Designing a minibinder for a Halobacillus antitoxin SocA-like Panacea domain-containing protein

Target sequence: MLKRDVLNKILLLHIMETSSKKNIKGSTRLQKMVFASESQARKKGTNAFNYDFIRWYYGPYSEELSSDIEVLISKGLIKRDNQNNYTLTPSGKGTLEKAKKILPKVADLDVLQNIVDDYSEKKLKVLLKEVYNDYNVTSYNMGEVIEPLKYSEASESPNV

Starting binder: DLLDDDELSEDESEYDKEFKEFIKEFAKFISKDEDEVIEKDRKIRKKYFAKFRKFAKKKGLSPDEWMWYVAEYLDDDIDPEDEWDADEDEQ

Backbone model:
């Protein structure tokens, strides 16, 4: 229904508004929040973010997510301060408000909130170690797509 | 769940109309000049990854080793992915 690229951007606005201090501290934290939200929603069979993540230098990483953040900044919907904290602008809040009624119908906002609450203030060292452990990042080669299919491996039949 | 089709249909119709208008306007707003922003971001990322690859080779670090190497440099105020956020292009 809603195109995934549009929903992804609206959900980025949502997590910035719902983080505990209404900011997200740095790009690594942002990438891991989105990755974990997407992974946990897929594990539940519900919808959230829909990016492709690869194993990269600091764990799961999506190039499209990086670009979406820059697009949202360029459109004045979010801002990044000189310490790389991401926050919603007044325009971003106005945009999110227009999507407010629809979001619960198209995304699992409870999964998003659980991850945001868990990751918002965690020390980055701890966050990275937990992500590597919880999602078996080292089982992938560098540049390999980290597939949500690890959480839906039942679809792999032995003798298809 | 079909007891009051007219009433449910009317509510959903108005909701669908507002939603479709919002999505159309938002997608149009976002798509203007989007390709230029994406291309700039990709160029910055490509340069950074080339630098990092050379650094890792110079240090003799495997992928698993450099994650731990990077973790030793992290503190609460510094995010390693934001080190590229030296958006300080030569202006």
């Amino acid at each position: 229904m809603l195109k995934r690229d549009v929903l992804n951007k609206i959900l980025l606005l949502h997590i910035m508004e719902t983080s505990s201090k209404k900011n997200i501290k740095g790009s690594t934290r942002l990438q891991k929040m989105v990755f974990a939200s997407e992974s946990q929603a897929r594990k539940k069979g519900t919808n959230a973010f829909n990016y492709d993540f690869i194993r990269w230098y600091y764990g799961p990483y999506s190039e499209e997510l990086s670009s979406d953040i820059e697009v949202l900044i360029s459109k004045g919907l979010i801002k990044r301060d000189n310490q790389n904290n991401y926050t919603l602008t007044p325009s971003g809040k106005g945009t999110l408000e227009k999507a407010k009624k629809i979001l619960p119908k198209v995304a699992d906002l409870d999964v998003l909130q659980n991850i945001v609450d868990d990751y918002s203030e965690k020390k980055l060292k701890v966050l990275l170690k937990e992500v590597y452990n919880d999602y078996n990042v080292t089982s992938y080669n560098m540049g390999e797509v980290i597939e949500p299919l690890k959480y839906s491996e039942a679809s792999e039949s032995p003798n298809v | 769940d079909l007891l009051d089709d007219d009433e449910l249909s009317e509510d959903e119709s108005e909701y669908d109309k507002e939603f479709k208008e919002f999505i159309k306007e938002f997608a149009k707003f976002i798509s203007k000049d989007e390709d230029e922003v994406i291309e700039k971001d990709r160029k910055i990322r490509k340069k950074y990854f080339a630098k990092f690859r050379k650094f890792a080779k110079k240090k003799g670090l495997s992928p698993d080793e450099w994650m731990w190497y990077v973790a030793e440099y992290l503190d609460d105020d510094i995010d390693p992915e934001d080190e590229w956020d030296a958006d300080e292009d030569e202006q």

The binder's second helix lies against a nonpolar target patch including Val6, Ile10, Leu77 and Ile102. Its third helix crosses target Val71 and Ser66 to reach an aromatic loop around Tyr57. The fourth approaches target Tyr132, and the following loop runs along target Ser27 and Thr28.

All structures and binding effects here, however plausible, are computed rather than measured. Substitutions are always in the binder, and each design is built from and compared with the best design so far.

What follows from changing glutamate 34 to aspartate, arginine 53 to methionine and aspartate 82 to glutamine?

Prediction: The design is inferior by the score. In helix 3, the shorter Asp34 loses the salt bridge to target Lys9, while Met53 gains fuller contact with target Tyr57. Loop residue 82 loses its hydrogen bonding to target Ser27, which may contribute to the decline.

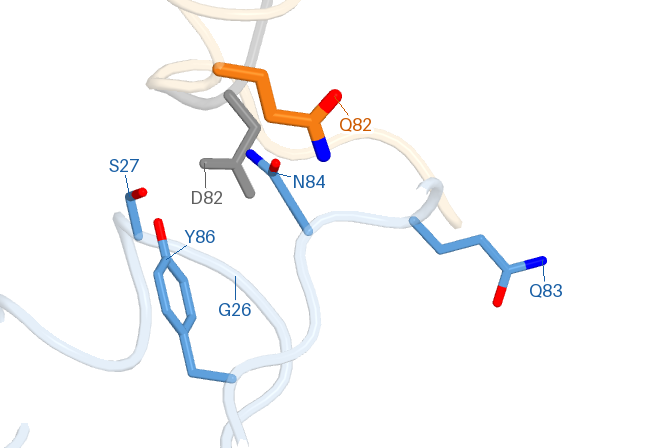
Aspartate 82 (gray) to glutamine (orange), with target Ser27 and Asn84 (blue). Each close-up shows one of several predicted models, with close polar atoms joined by dashes; the discussion ignores those that don't recur across predictions.

What about lysine 32 to glutamate, arginine 45 to isoleucine and glutamate 81 to tyrosine?

Prediction: These are expected to destabilize the complex greatly, leaving no reliable binding arrangement. Isoleucine cannot reproduce Arg45's hydrogen bonds to target Tyr61 and Ser66, nor tyrosine Glu81's salt bridge to target Lys32, but neither loss is established as the cause.

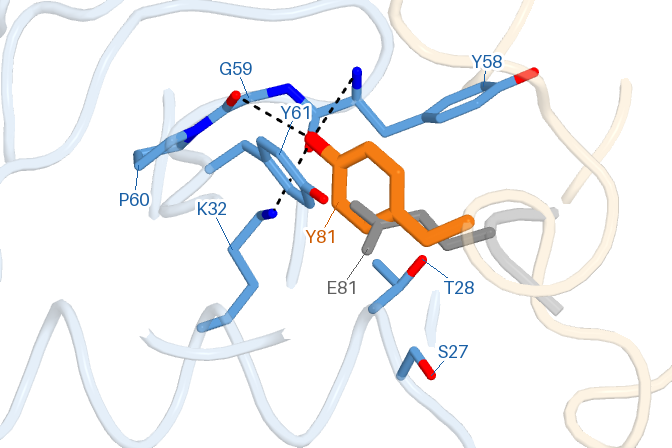
Glutamate 81 to tyrosine, with target Thr28, Lys32 and Tyr58.

How do phenylalanine 26 to methionine and methionine 67 to isoleucine fare?

Prediction: The pair is far inferior by the score, and the binder's placement becomes uncertain. Phe26 in helix 2 sat among target Val6, Ile10 and Leu77, while Met67 in helix 4 touched target Tyr132. A flexible chain may fill Phe26's site less well than a ring.

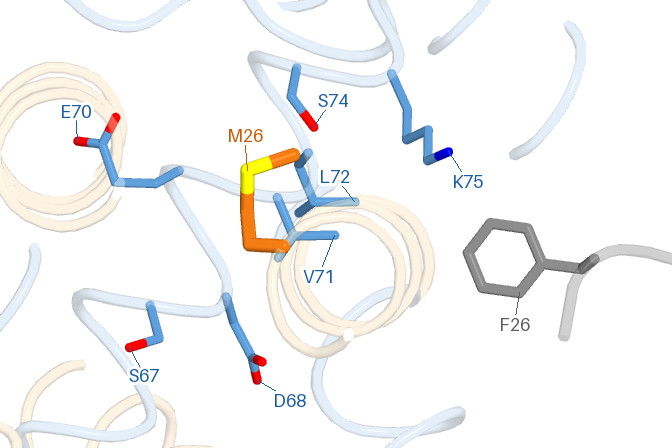
Phenylalanine 26 to methionine, overlaid on the earlier pose, with target Val71, Leu72 and Lys75.

What happens on changing phenylalanine 29 to alanine and tryptophan 66 to phenylalanine?

Prediction: Strong destabilization is computed, with no dependable structure. Phe29 rested against target Lys75 and Leu77, and Trp66 against target Tyr57. Shrinking both probably buries less nonpolar surface.

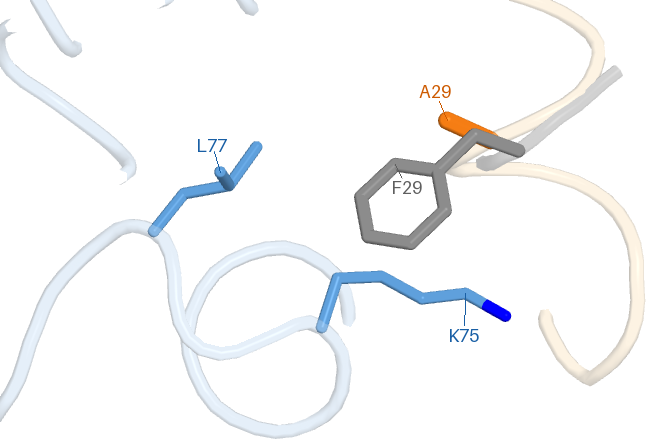
Phenylalanine 29 to alanine, with target Lys75 and Leu77.

How does lysine 32 to glutamate perform alongside arginine 45 to serine and aspartate 64 to histidine?

Prediction: By the score this design is far inferior, and its contacts cannot be assigned. It reverses a loop charge, shortens the side chain that reached target Ser66 and removes the acid paired with target Arg55. Their effects cannot be separated.

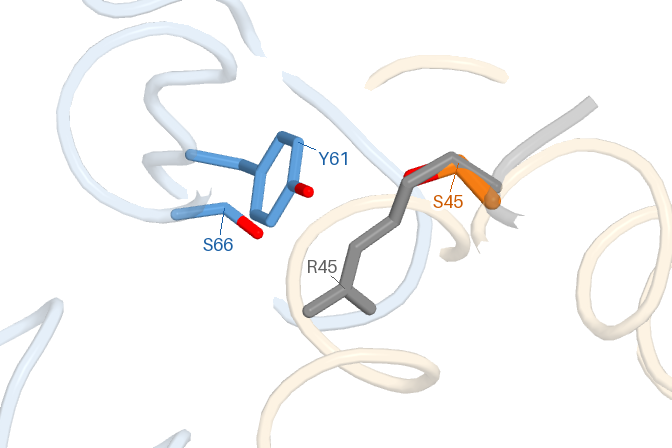
Arginine 45 to serine, overlaid on the earlier pose, with target Tyr61 and Ser66.

What comes of isoleucine 23 to valine, glutamate 34 to phenylalanine and methionine 67 to isoleucine?

Prediction: The set is predicted to destabilize the complex severely, and no clear fit emerges. The original residues met target Leu2 and Val6, Lys9, and Tyr132, respectively. Valine and isoleucine branch near the backbone and may suit these helical sites poorly.

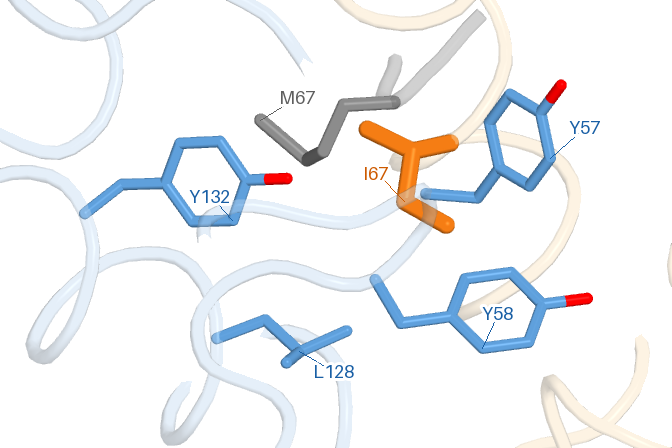
Methionine 67 to isoleucine, with target Tyr58 and Tyr132.

What if phenylalanine 29 to alanine accompanies aspartate 79 to histidine?

Prediction: The result is far inferior by the score, without a trustworthy placement. Loop residue Asp79 hydrogen bonded to the backbone of target Ser27 and Thr28, a role suited to a small carboxylate. Histidine may fit badly, though losing the Phe29 ring could suffice.

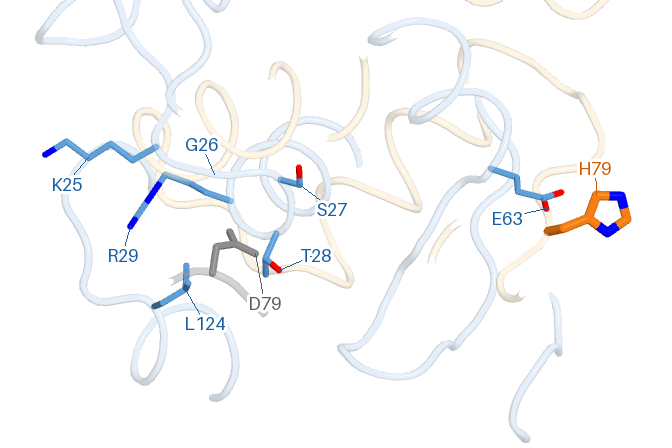
Aspartate 79 to histidine, overlaid on the earlier pose, with target Ser27 and Thr28.

What is the effect of phenylalanine 19 to methionine with valine 37 to glutamine?

Prediction: The modelled complex is greatly destabilized and its geometry uncertain. Phe19 contacted target Leu2 and Ile102. Val37 nestled against target Glu70, Val71 and Ser74, where a longer, polar side chain may be awkward.

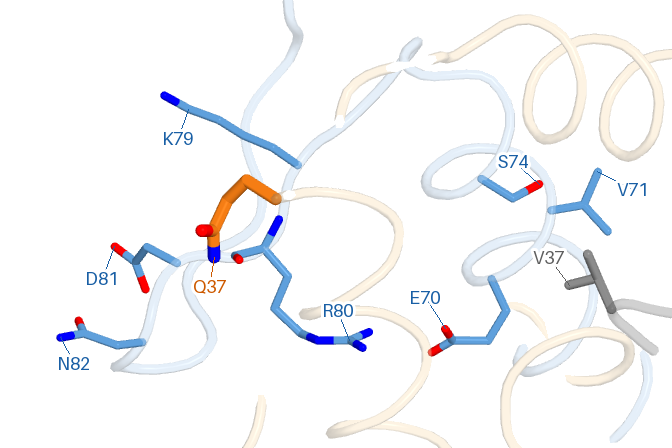
Valine 37 to glutamine, overlaid on the earlier pose, with target Glu70, Val71 and Ser74.

How about phenylalanine 26 to histidine and aspartate 87 to proline?

Prediction: This design is far inferior by the score and cannot be positioned reliably. Asp87, in the tail, had no lasting target contact, so suspicion falls on putting polar histidine against target Ile10 and Leu77, although proline could also distort the tail.

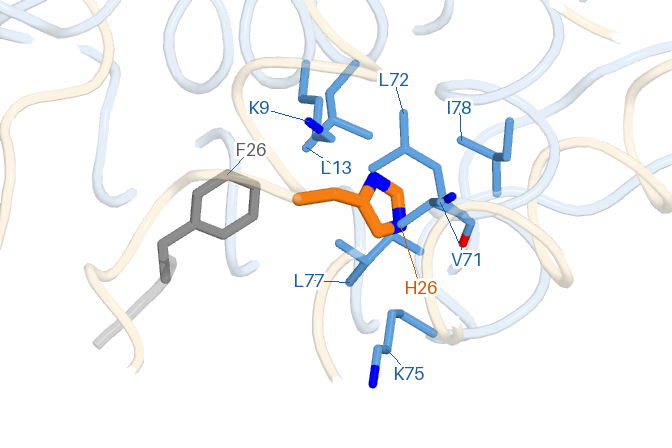
Phenylalanine 26 to histidine, overlaid on the earlier pose, with target Lys9 and Leu77.

What results from serine 13 to aspartate and leucine 74 to alanine?

Prediction: They are predicted to stabilize the complex, and both carry forward. Residue 13, in helix 1, still has no steady target contact, and loop residue 74 still touches target Leu124. Binder Pro63 gains a backbone hydrogen bond to target Arg55, and Met67 reaches target Gly59 and Val137. Perhaps the smaller alanine lets helix 4 settle closer.

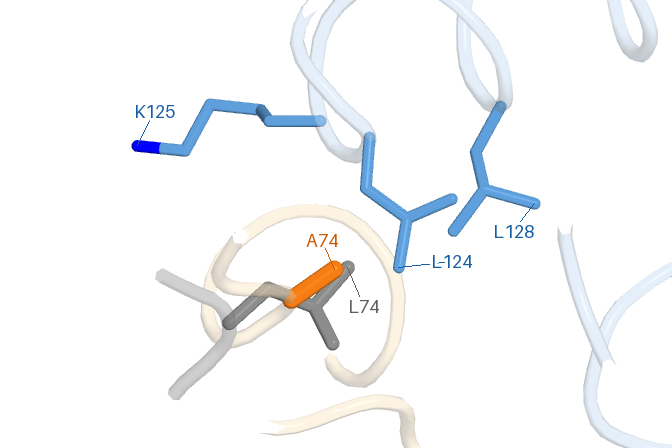
Leucine 74 to alanine, with target Leu124, Lys125 and Leu128.

What do glutamate 34 to glutamine and arginine 45 to histidine do in helix 3?

Prediction: Computed stability is about unchanged, so neither is kept. Gln34 retains contact with target Val71 but loses the Lys9 salt bridge, perhaps offset by less repulsion from target Asp68. His45 only grazes target Tyr61 and Ser66, suggesting that arginine's hydrogen bonds there are dispensable.

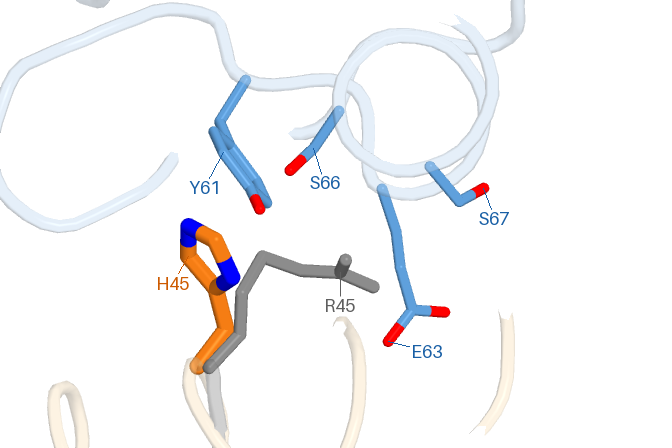
Arginine 45 to histidine, with target Tyr61 and Ser66.

How does helix 2 respond to phenylalanine 19 to tyrosine and phenylalanine 26 to methionine?

Prediction: The design is far inferior by the score. Tyr19 keeps target Ile102 and adds Lys3, but Met26 loses target Lys9 and Leu77, and binder Pro63 loses its bond to target Arg55. This again suggests that position 26 needs its phenyl ring, without isolating it.

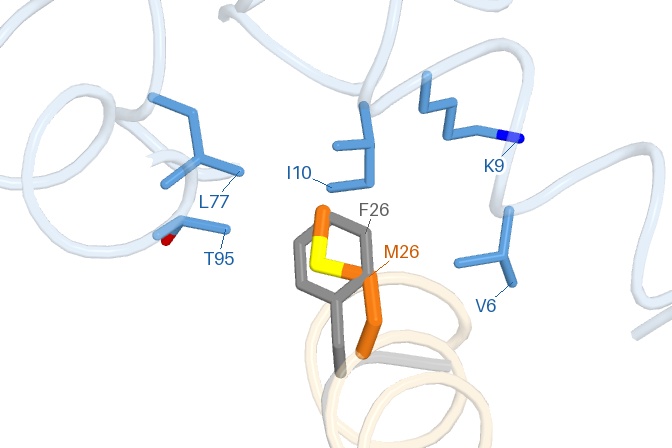
Phenylalanine 26 to methionine, with target Val6, Lys9, Ile10 and Leu77.

What follows from aspartate 4 to glutamine and phenylalanine 49 to leucine?

Prediction: They are expected to destabilize the complex. Loop residue 4 makes no steady contact in either form. In helix 3, Leu49 keeps target Trp56 and Tyr57 but loses Tyr61, so a ring probably spans this aromatic cluster better.

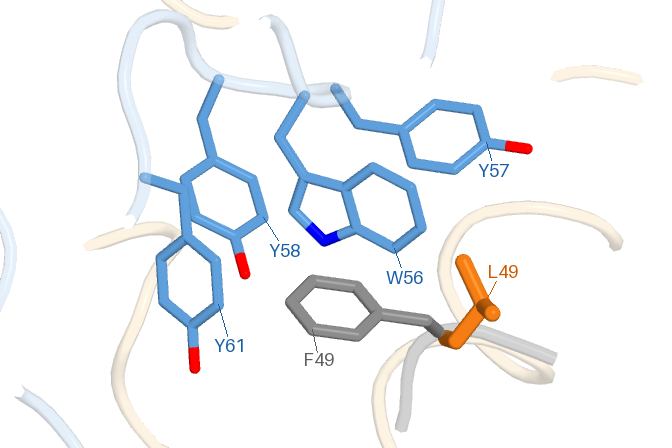
Phenylalanine 49 to leucine, with target Trp56, Tyr57 and Tyr61.

How do phenylalanine 19 to leucine and arginine 42 to tyrosine fare?

Prediction: By the score the pair is far inferior, with no credible docking arrangement. Phe19 lay against target Ile102, while Arg42 in helix 3 merely brushed target Glu63. These contacts do not explain so large a decline.

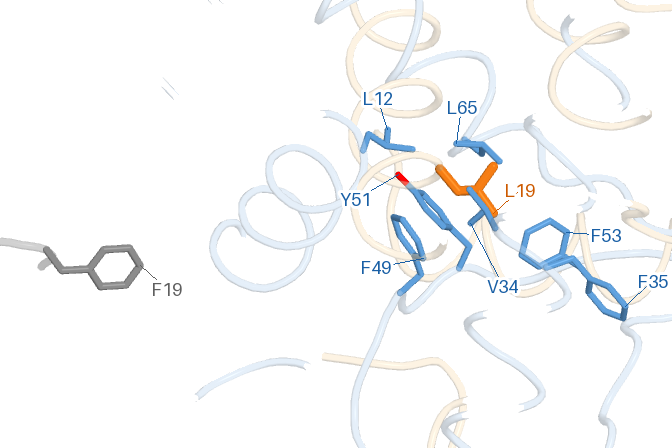
Phenylalanine 19 to leucine, overlaid on the earlier pose, with target Val34, Phe35 and Tyr51.

What about phenylalanine 19 to glutamine and phenylalanine 52 to isoleucine?

Prediction: Superior by the score, this becomes the best design so far. Gln19 keeps contact with target Ile102 and adds a hydrogen bond to Lys105, so an amide may suit the patch's polar rim. Binder Phe22 and Ile23 also reach target Ile102, though Ile23 leaves Val6. In helix 3, Ile52 retains target Tyr57 but loses Tyr58. Neither substitution can be credited alone.

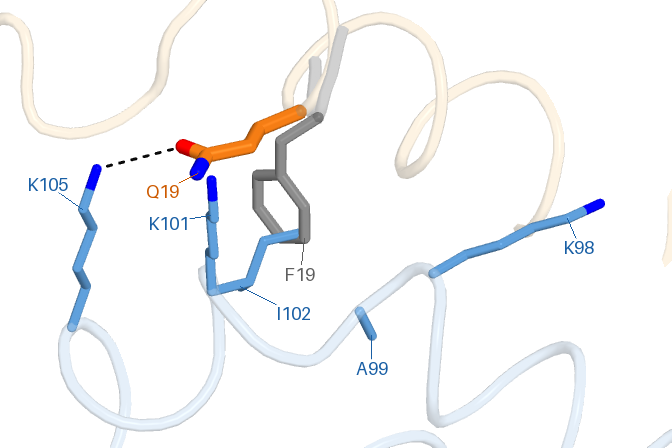
Phenylalanine 19 to glutamine, with target Ile102 and Lys105.

What comes of phenylalanine 22 to leucine, alanine 27 to leucine and alanine 74 to serine?

Prediction: A large destabilization is predicted, leaving the new contacts unknown. Phe22 covered target Thr95, Lys98, Ala99 and Ile102, Ala27 skimmed target Val6, and Ala74 touched target Leu124. Lost ring surface, crowding or added polarity could each be responsible.

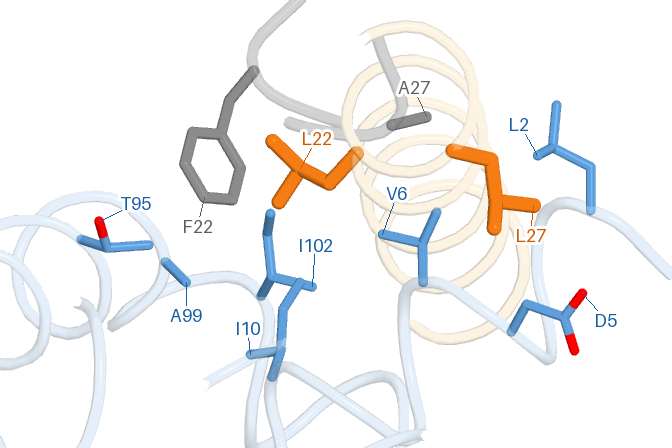
Phenylalanine 22 and alanine 27 to leucine, overlaid on the earlier pose, with target Val6, Thr95 and Ile102.

What happens with aspartate 64 to asparagine, glutamate 72 to asparagine and glutamate 81 to leucine?

Prediction: Together they are predicted to stabilize the complex, and all are kept. In helix 4, Asn64 and Asn72 trade salt bridges for hydrogen bonds to target Arg55 and Lys129, respectively, and Asn64 also bonds to the backbone of target Thr138. Leu81 gives up the salt bridge to target Lys32 but stays against Tyr58 and Tyr61, which may prefer a nonpolar neighbor. Binder Asp41 and Trp66 lose some hydrogen bonding, apparently a tolerable cost.

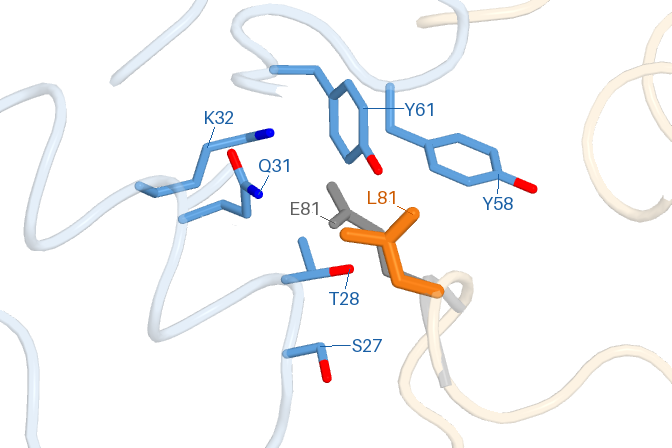
Glutamate 81 to leucine, with target Lys32, Tyr58 and Tyr61.

The overall best design, far superior to the start by the score, carries Asp13, Gln19, Ile52, Asn64, Asn72, Ala74 and Leu81: DLLDDDELSEDEDEYDKEQKEFIKEFAKFISKDEDEVIEKDRKIRKKYFAKIRKFAKKKGLSPNEWMWYVANYADDDIDPLDEWDADEDEQ

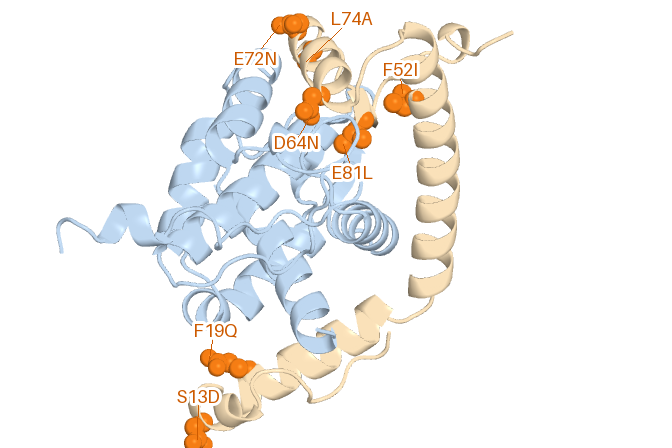
The final complex, with the target pale blue, the binder pale orange and substituted side chains as orange spheres.

The predictions favor aromatic anchors: binder Phe22, Phe26 and Phe29 across the patch containing target Ile102, Ile10 and Leu77, and binder Phe49 against target Trp56, Tyr57 and Tyr61. They also favor keeping binder Met67 beside target Tyr132, with small Ala74 at target Leu124 and nonpolar Leu81 near target Tyr58.

At polar sites, they favor binder amides at 19, 64 and 72, facing target Lys105, Arg55 and Lys129, and aspartates at 79 and 82 along the loop around target Ser27. Several salt bridges appear expendable. The predictions discourage shrinking the aromatic anchors, making position 26 polar or replacing those loop aspartates. Because every design combines substitutions, each single-position preference remains an inference.